The target is a DUF385 domain-containing protein from a Myxococcales bacterium, possibly a single domain of it: MIRSRTLSSIDSMNLALVRLLHIPVLHWLASAGLMTISLRGRRSGRSFRFPVGYHDQSDAVIVLVSDAKGRQWWRNFESPWPATLQIRGGARDMIGEVLDPGTAEFARRVGDFFARAAFLPRIFGVEFDPTRGLGQEQMKTLGDTAAAVRFRVVDSSEGGVD

The starting design is an 85-residue minibinder: SLEEFIISLFTPEDDPDDKKLKKLIAKVVKEVKAGNEEAFKKAFSDFSDYYTEDYGEQFDKQGLEYLKAFLEDLVEKMRRLRRRQ

Predicted structure:
Amino acid sequence: MIRSRTLSSIDSMNLALVRLLHIPVLHWLASAGLMTISLRGRRSGRSFRFPVGYHDQSDAVIVLVSDAKGRQWWRNFESPWPATLQIRGGARDMIGEVLDPGTAEFARRVGDFFARAAFLPRIFGVEFDPTRGLGQEQMKTLGDTAAAVRFRVVDSSEGGVD
Amino acid sequence: SLEEFIISLFTPEDDPDDKKLKKLIAKVVKEVKAGNEEAFKKAFSDFSDYYTEDYGEQFDKQGLEYLKAFLEDLVEKMRRLRRRQ
């Protein structure tokens, strides 16, 4: 006679644990994920490789830099500079360029990233309301303390419509 | 899996078989699943200290800060779920 399996609360809890871990991990990867960036220093020629948070905005990948004055690697992108972004399913060779603070593009790109990753505004020391976007005070704070780097594909026929 | 994702992000190209790094990451994930806030904080600190030990000023710790914040939320959710009465 085939022994029946008894349904138990342990089996139900284990299934709930699997769902609890999968859903938040998938959401995090889709909205405010981590990737690996690789670049060579413009002056030194040294290779740099480390994880960063990113937001894929379709026409560009955006990386935000907190405490920017104390960090040097993003300055390589003060004019267009190549980097390789390792995002989930593959490596992408892209050109990075720092966005000018106080511009409409900076406000849009940063605001879209904050709207996608609710933990970010507090890391940057600003209040953020997604229905209002970034106000003048938030833009001043971000301009003083942060940087944003916009990465686009190198092939203008695929990504350079403007 | 979460463990494999973190390993893939933090494994250096010049030492792809760093067994200590993998063990530290496995411990972090274990304590997240257990919902144990104190053990998670220690495990993450041990992992973070080990990972950053040799990288110097050219390493950006912001990725570690993002990961920590995300995992702290998971630890709290797991704690609520695993509560024993």

The site on the target combines nonpolar helix residues (Leu21, Trp28, Leu29, Phe119, Leu120, Ile123) with strand residues (Leu34, Met35, Phe48 to Gly53), accompanied by Arg49, Arg71 and Arg122. The starting binder meets it mainly through helices 1 and 4. All structures and binding changes here are computational predictions, not observations. Each round modifies the best design so far, the incumbent, and is compared with it.

## Round 1: D60F and Q62L

Predicted binding is sharply reduced. In helix 4 of the starting binder, Asp60 forms a salt bridge with target Arg71 and a hydrogen bond to Trp73, while Gln62 hydrogen-bonds to target Leu64 and Ser66. Nonpolar replacements cannot make these bonds, and their bulk may also matter. The variant has no reliable pose, so the cause stays uncertain.

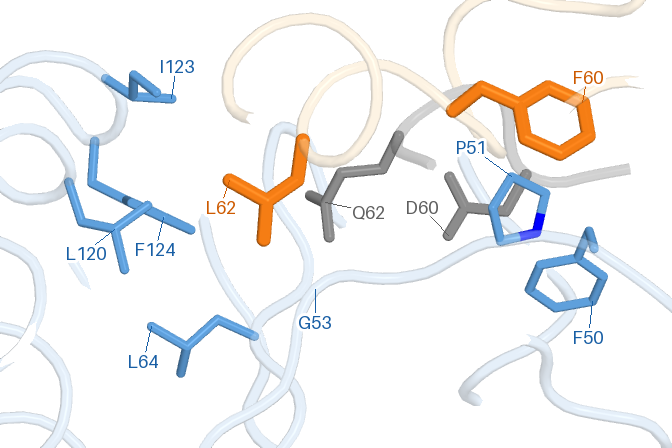
D60F and Q62L near target Phe50, Pro51 and Leu64, with old side chains gray, new ones orange and target residues blue. Here and below, any dashes link polar atoms that lie close in one sampled model; the description keeps to bonds found in a majority of the models.

## Round 2: E13G and Q58E

Predicted binding is essentially unchanged. The binder's loop loses the salt bridge from Glu13 to target Arg49, while Glu58 in helix 4 gains one with target Arg46. The effects may cancel, or both may be small. The starting design stays.

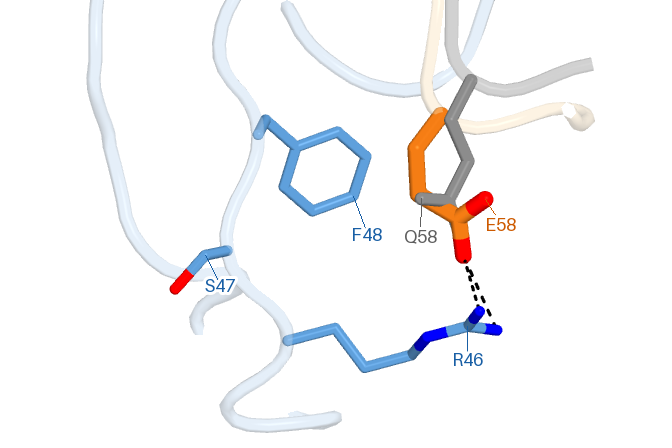
Q58E beside target Arg46, Ser47 and Phe48.

## Round 3: A69G

This substitution ranks higher and is kept. Ala69, in binder helix 4, has no persistent target contact, and Gly69 only grazes target Phe119 and Arg122. The gains lie nearby: binder Tyr66 reaches target Phe113, and binder Glu65 hydrogen-bonds to target Ser66. Glycine usually destabilizes a helix, but removing the methyl group may let this one settle better against the target.

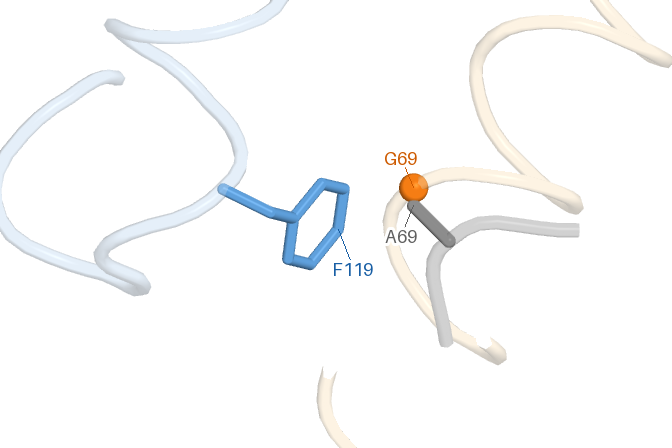
A69G beside target Phe119.

## Round 4: F10M and Q85N

The pair ranks far lower. In the incumbent, Phe10 of helix 1 rests on target Pro51, and the terminal Gln85 touches target Ile10 and Met13. Aromatic rings stack well against proline, which flexible methionine may imitate poorly. No dependable complex emerges, however, and neither substitution is isolated.

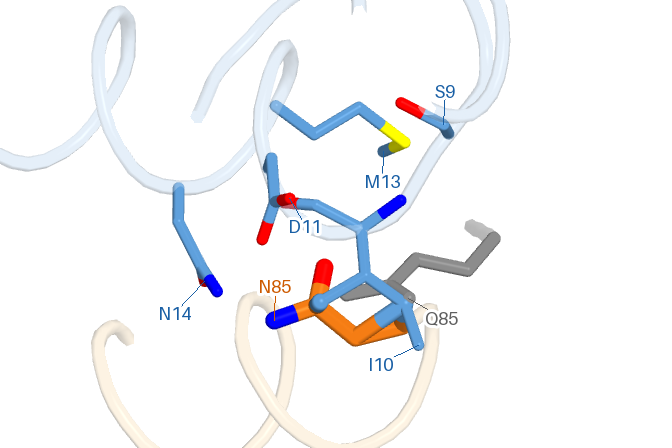
Q85N near target Ile10, Met13 and Asn14.

## Round 5: F70V

The variant is predicted to bind more weakly. At this helix 4 position, valine still touches target Trp28 and Phe119, as phenylalanine does, but presumably covers those rings less fully. The salt bridge from binder Asp73 to target Arg122 also disappears.

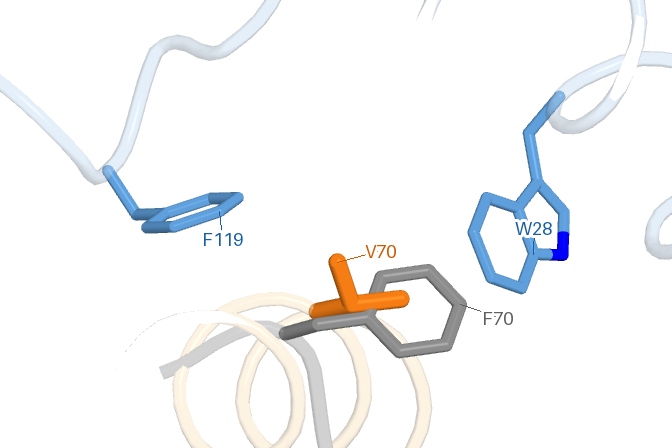
F70V with target Trp28 and Phe119.

## Round 6: Q58K

The ranking hardly moves, and the incumbent stays. Binder Gln58 only brushes target Arg49, and lysine finds no lasting partner. In this design, the position appears to contribute little.

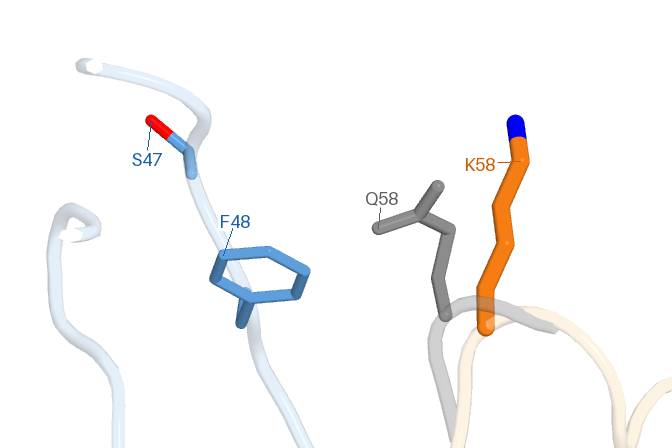
Q58K near target Ser47 and Phe48.

## Round 7: Y66F

Predicted binding is about the same, so tyrosine remains. Tyr66 of binder helix 4 lies against target Leu34, Gly53, Phe113 and Leu120; phenylalanine retains Gly53 and Leu120. At this stage the hydroxyl seems dispensable as long as the ring is present.

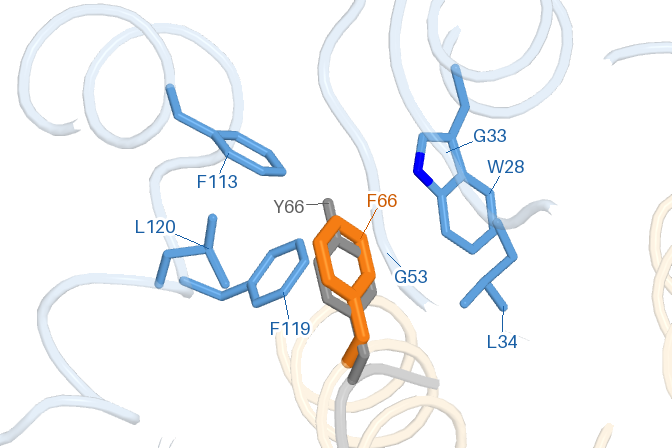
Y66F among target Leu34, Gly53, Phe113 and Leu120.

## Round 8: F59Y and Q62G

Predicted binding is improved, and both helix 4 substitutions carry forward. Tyr59 packs against target Phe50, which Phe59 scarcely reaches in the incumbent. Gly62 gives up glutamine's hydrogen bonds to target Leu64 and Ser66, while binder Tyr66 gains one to the backbone of target Ala32. Better aromatic packing or extra room could explain the result; the two cannot be separated.

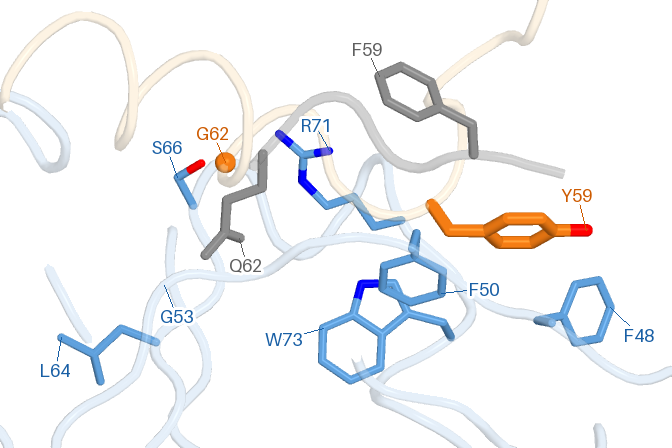
F59Y and Q62G near target Phe50, Leu64, Ser66 and Arg71.

## Round 9: F10S and F70W

These substitutions are computed to be strongly unfavorable, and the binder cannot be placed with confidence. Serine removes the ring that covers target Pro51. Tryptophan enlarges a side chain already fitted against target Trp28, Ala32 and Phe119. Lost packing, crowding or both could be responsible.

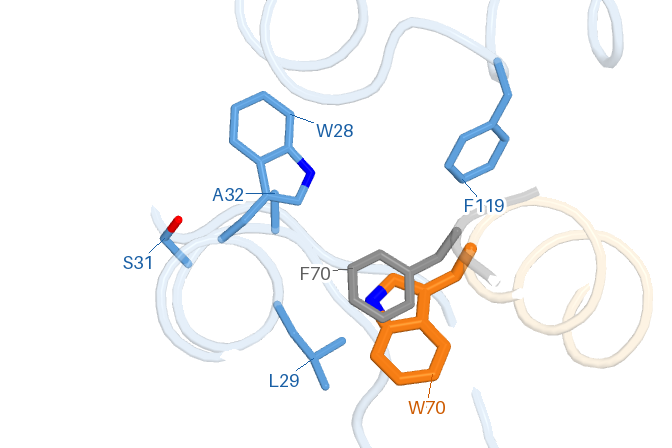
F70W near target Trp28, Ala32 and Phe119.

## Round 10: L9I

The variant is predicted to bind more tightly and becomes the incumbent. Leu9, in binder helix 1, contacts target Leu34 and Met35; isoleucine keeps these and adds Leu29 and Pro51. Binder Gly63 also gains a backbone hydrogen bond with target Pro51. The two side chains are isomers, so the benefit probably comes from shape, with earlier branching suiting this nonpolar surface.

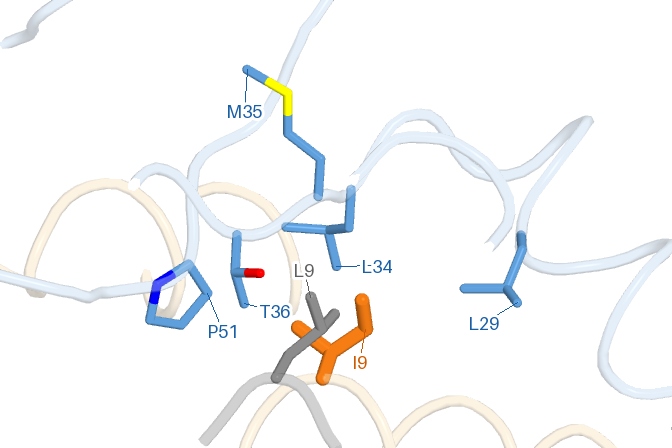
L9I among target Leu29, Leu34, Met35 and Pro51.

## Round 11: L2S and D60E

Predicted binding is reduced. Binder Leu2, in helix 1, packs against target Leu21 and Trp28, whereas serine contacts Leu26 and Leu29. Glu60 reaches target Arg71 to form a salt bridge that Asp60 lacks in the incumbent. The pose shifts, though, and binder Gly63 loses its backbone bond to target Pro51, which may outweigh the new charge pair.

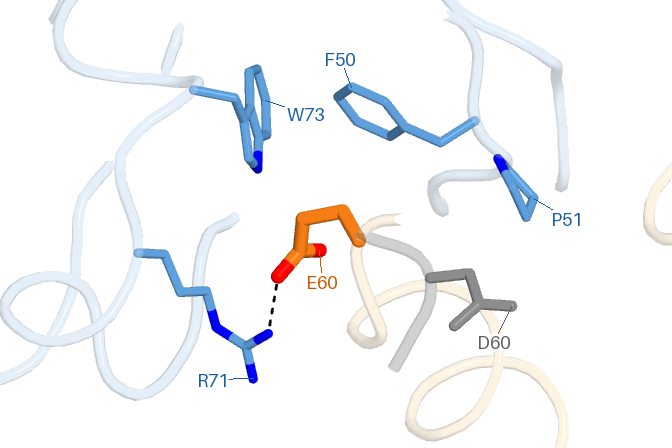
D60E near target Phe50, Arg71 and Trp73.

## Round 12: Y59E and K61L

This pair ranks lower. In binder helix 4, Glu59 touches target Phe48 in place of tyrosine's partner, Phe50, and Leu61 keeps little of lysine's contact with target Arg71. A carboxylate is a poor match for an aromatic patch, but either substitution could account for the decline.

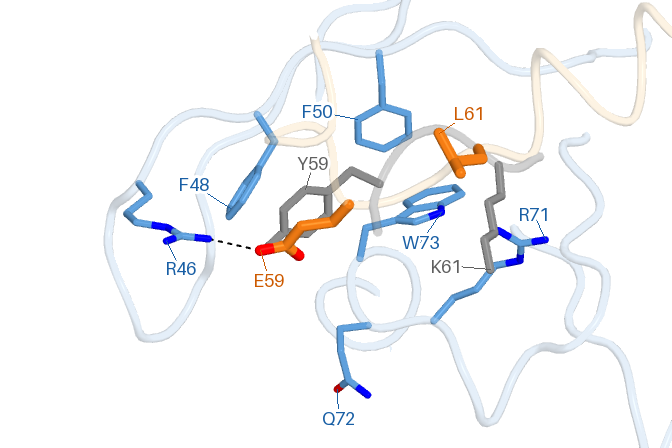
Y59E and K61L near target Phe48, Phe50 and Arg71.

## Round 13: K33R and K61L

Predicted binding falls steeply. Lys33, in binder helix 2, only skims target Leu21 and His22, and arginine skims Leu17 instead. Leu61 again largely withdraws from target Arg71, and binder Leu81 loses target Leu17. These modest changes do not explain so large a drop.

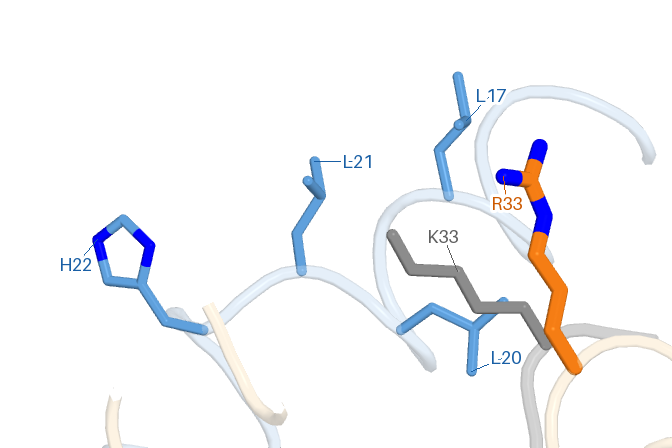
K33R near target Leu17, Leu21 and His22.

## Round 14: F10V and L67V

The variant ranks much lower and yields no trustworthy pose. In the incumbent, Phe10 covers target Pro51 and Leu67 of helix 4 meets target Leu34. Valine keeps both positions nonpolar but may be too short to reach, and it is also less favorable in helices.

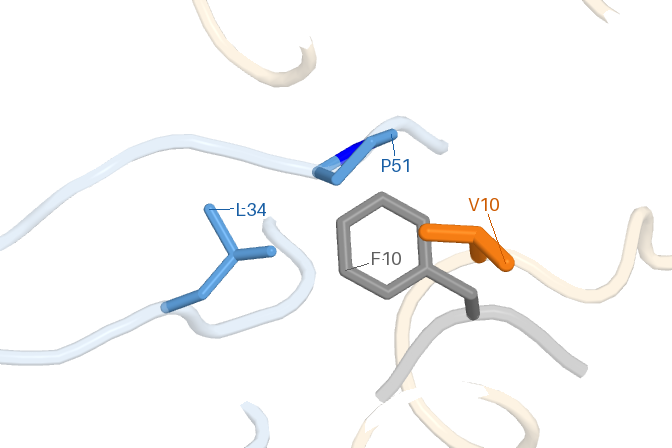
F10V near target Leu34 and Pro51.

## Round 15: G69E

The substitution is computed to be highly unfavorable. Binder Glu69 makes more contact than glycine, packing against target Phe119 and Ile123 and forming a salt bridge with Arg122. Binder Glu72, however, loses its own bridge to that arginine. Since glycine also outranks alanine, the likely lesson is that this position needs minimal bulk.

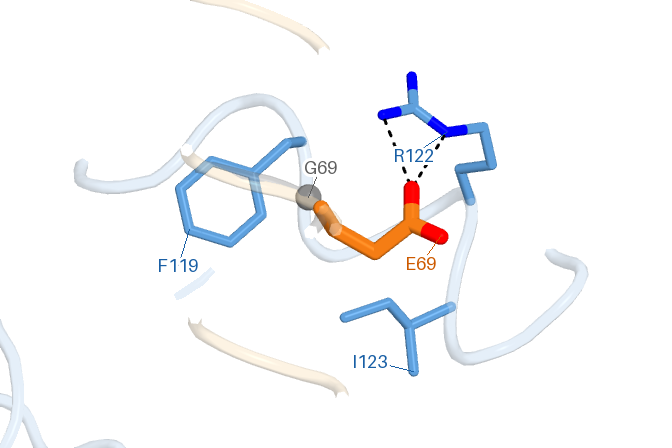
G69E against target Phe119, Arg122 and Ile123.

## Round 16: Y66T

Weaker binding is predicted. Binder Thr66 keeps target Leu34 and Gly53 and touches Trp28, but loses Gly33, Phe113, Phe119, Leu120 and the hydrogen bond to Ala32. Given that phenylalanine is tolerated earlier, the missing ring is the more probable cause.

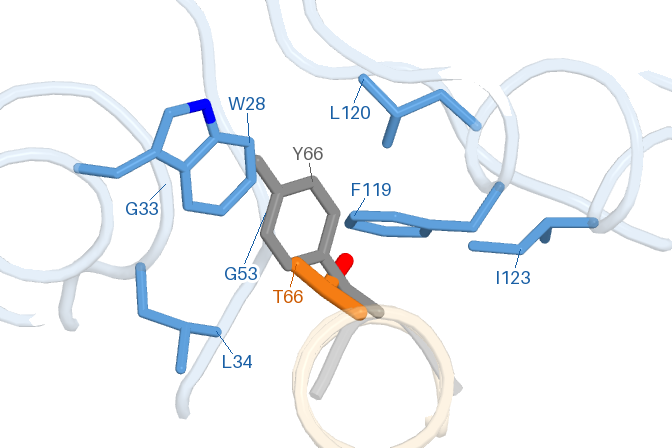
Y66T among target Trp28, Leu34, Gly53, Phe119 and Leu120.

## Round 17: K33R and Y66R

Predicted binding is greatly reduced, with no credible pose. Arginine at binder position 66 would put a charge in the nonpolar pocket that tyrosine fills. That is a plausible cost, but K33R also belongs to the steep decline in round 13, so Y66R cannot be blamed alone.

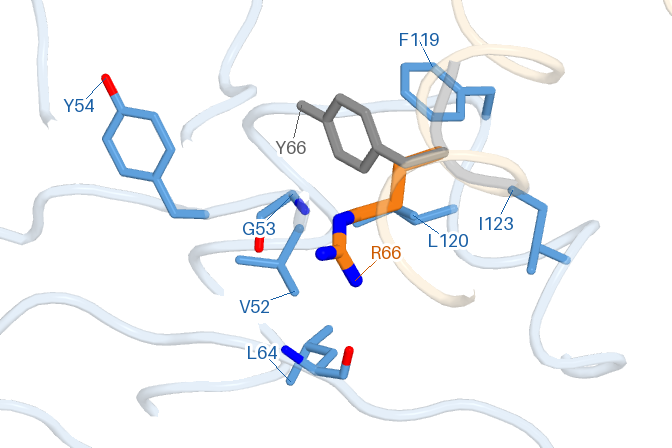
Y66R, laid onto the incumbent's pose, near target Gly53, Phe119, Leu120 and Ile123.

## Round 18: Y51H and D60S

The design ranks higher, and both substitutions are kept. His51, in binder helix 3, packs against target Pro51, which tyrosine only grazes. Ser60 releases aspartate's contact with target Phe50, and binder Tyr55 now meets that ring, while binder Gln58 hydrogen-bonds to the backbone of target Gln72. Smaller side chains may let their neighbors fit better, though the credit cannot be divided.

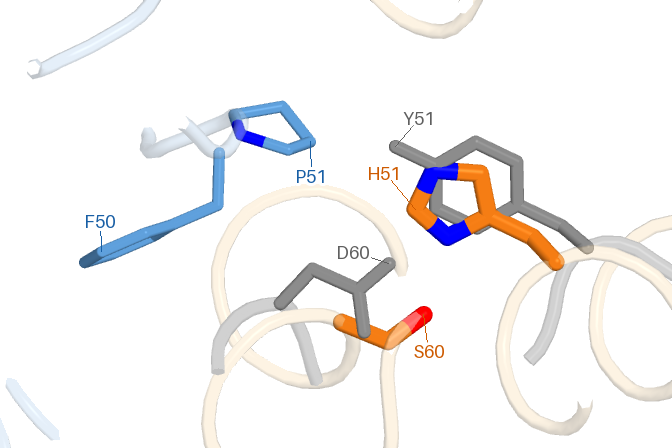
Y51H and D60S near target Phe50 and Pro51.

## What the target wants

The best design overall carries L9I, Y51H, F59Y, D60S, Q62G and A69G. It ranks far above the start, and its interface is predicted with confidence.

Its sequence is: SLEEFIISIFTPEDDPDDKKLKKLIAKVVKEVKAGNEEAFKKAFSDFSDYHTEDYGEQYSKGGLEYLKGFLEDLVEKMRRLRRRQ

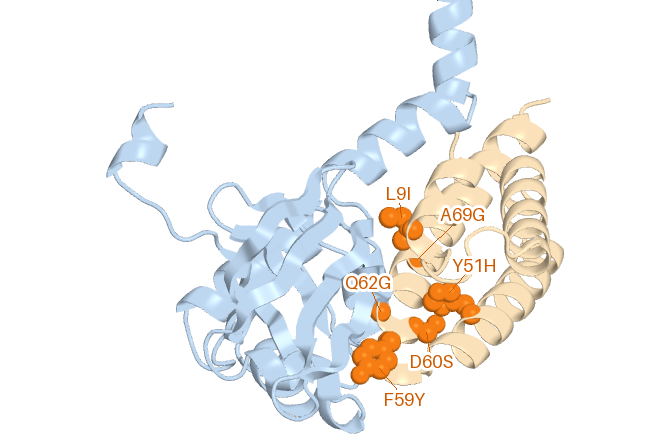
The final complex, with the target pale blue, the binder pale orange and the side chains that differ from the start as orange spheres.

The predictions favor an interface built on well-fitted nonpolar side chains. Binder position 66 suits an aromatic ring in the pocket formed by target Leu34, Gly53, Phe113, Phe119 and Leu120. Position 70 prefers phenylalanine to valine against target Trp28 and Phe119, and position 9 prefers isoleucine to leucine against target Leu34, Met35 and Pro51. Binder Phe10 on target Pro51 and Tyr59 on target Phe50 also look worth preserving, although they are only ever changed alongside other residues.

Small residues are favored close to these anchors: glycine at binder position 69 and, on paired evidence, glycine at 62 and serine at 60. Around them, binder Glu13 pairs with target Arg49, binder Lys61 with target Asp67, and binder Glu72 and Asp73 with target Arg122.

The predictions argue against shrinking the aromatic anchors, placing glutamate at 69 and, less certainly, introducing charge at 59 or 66 or replacing Lys33 and Lys61. No variant whose new side chain forms a salt bridge ranks higher, so shape appears to be a better guide on this target than added charge pairs.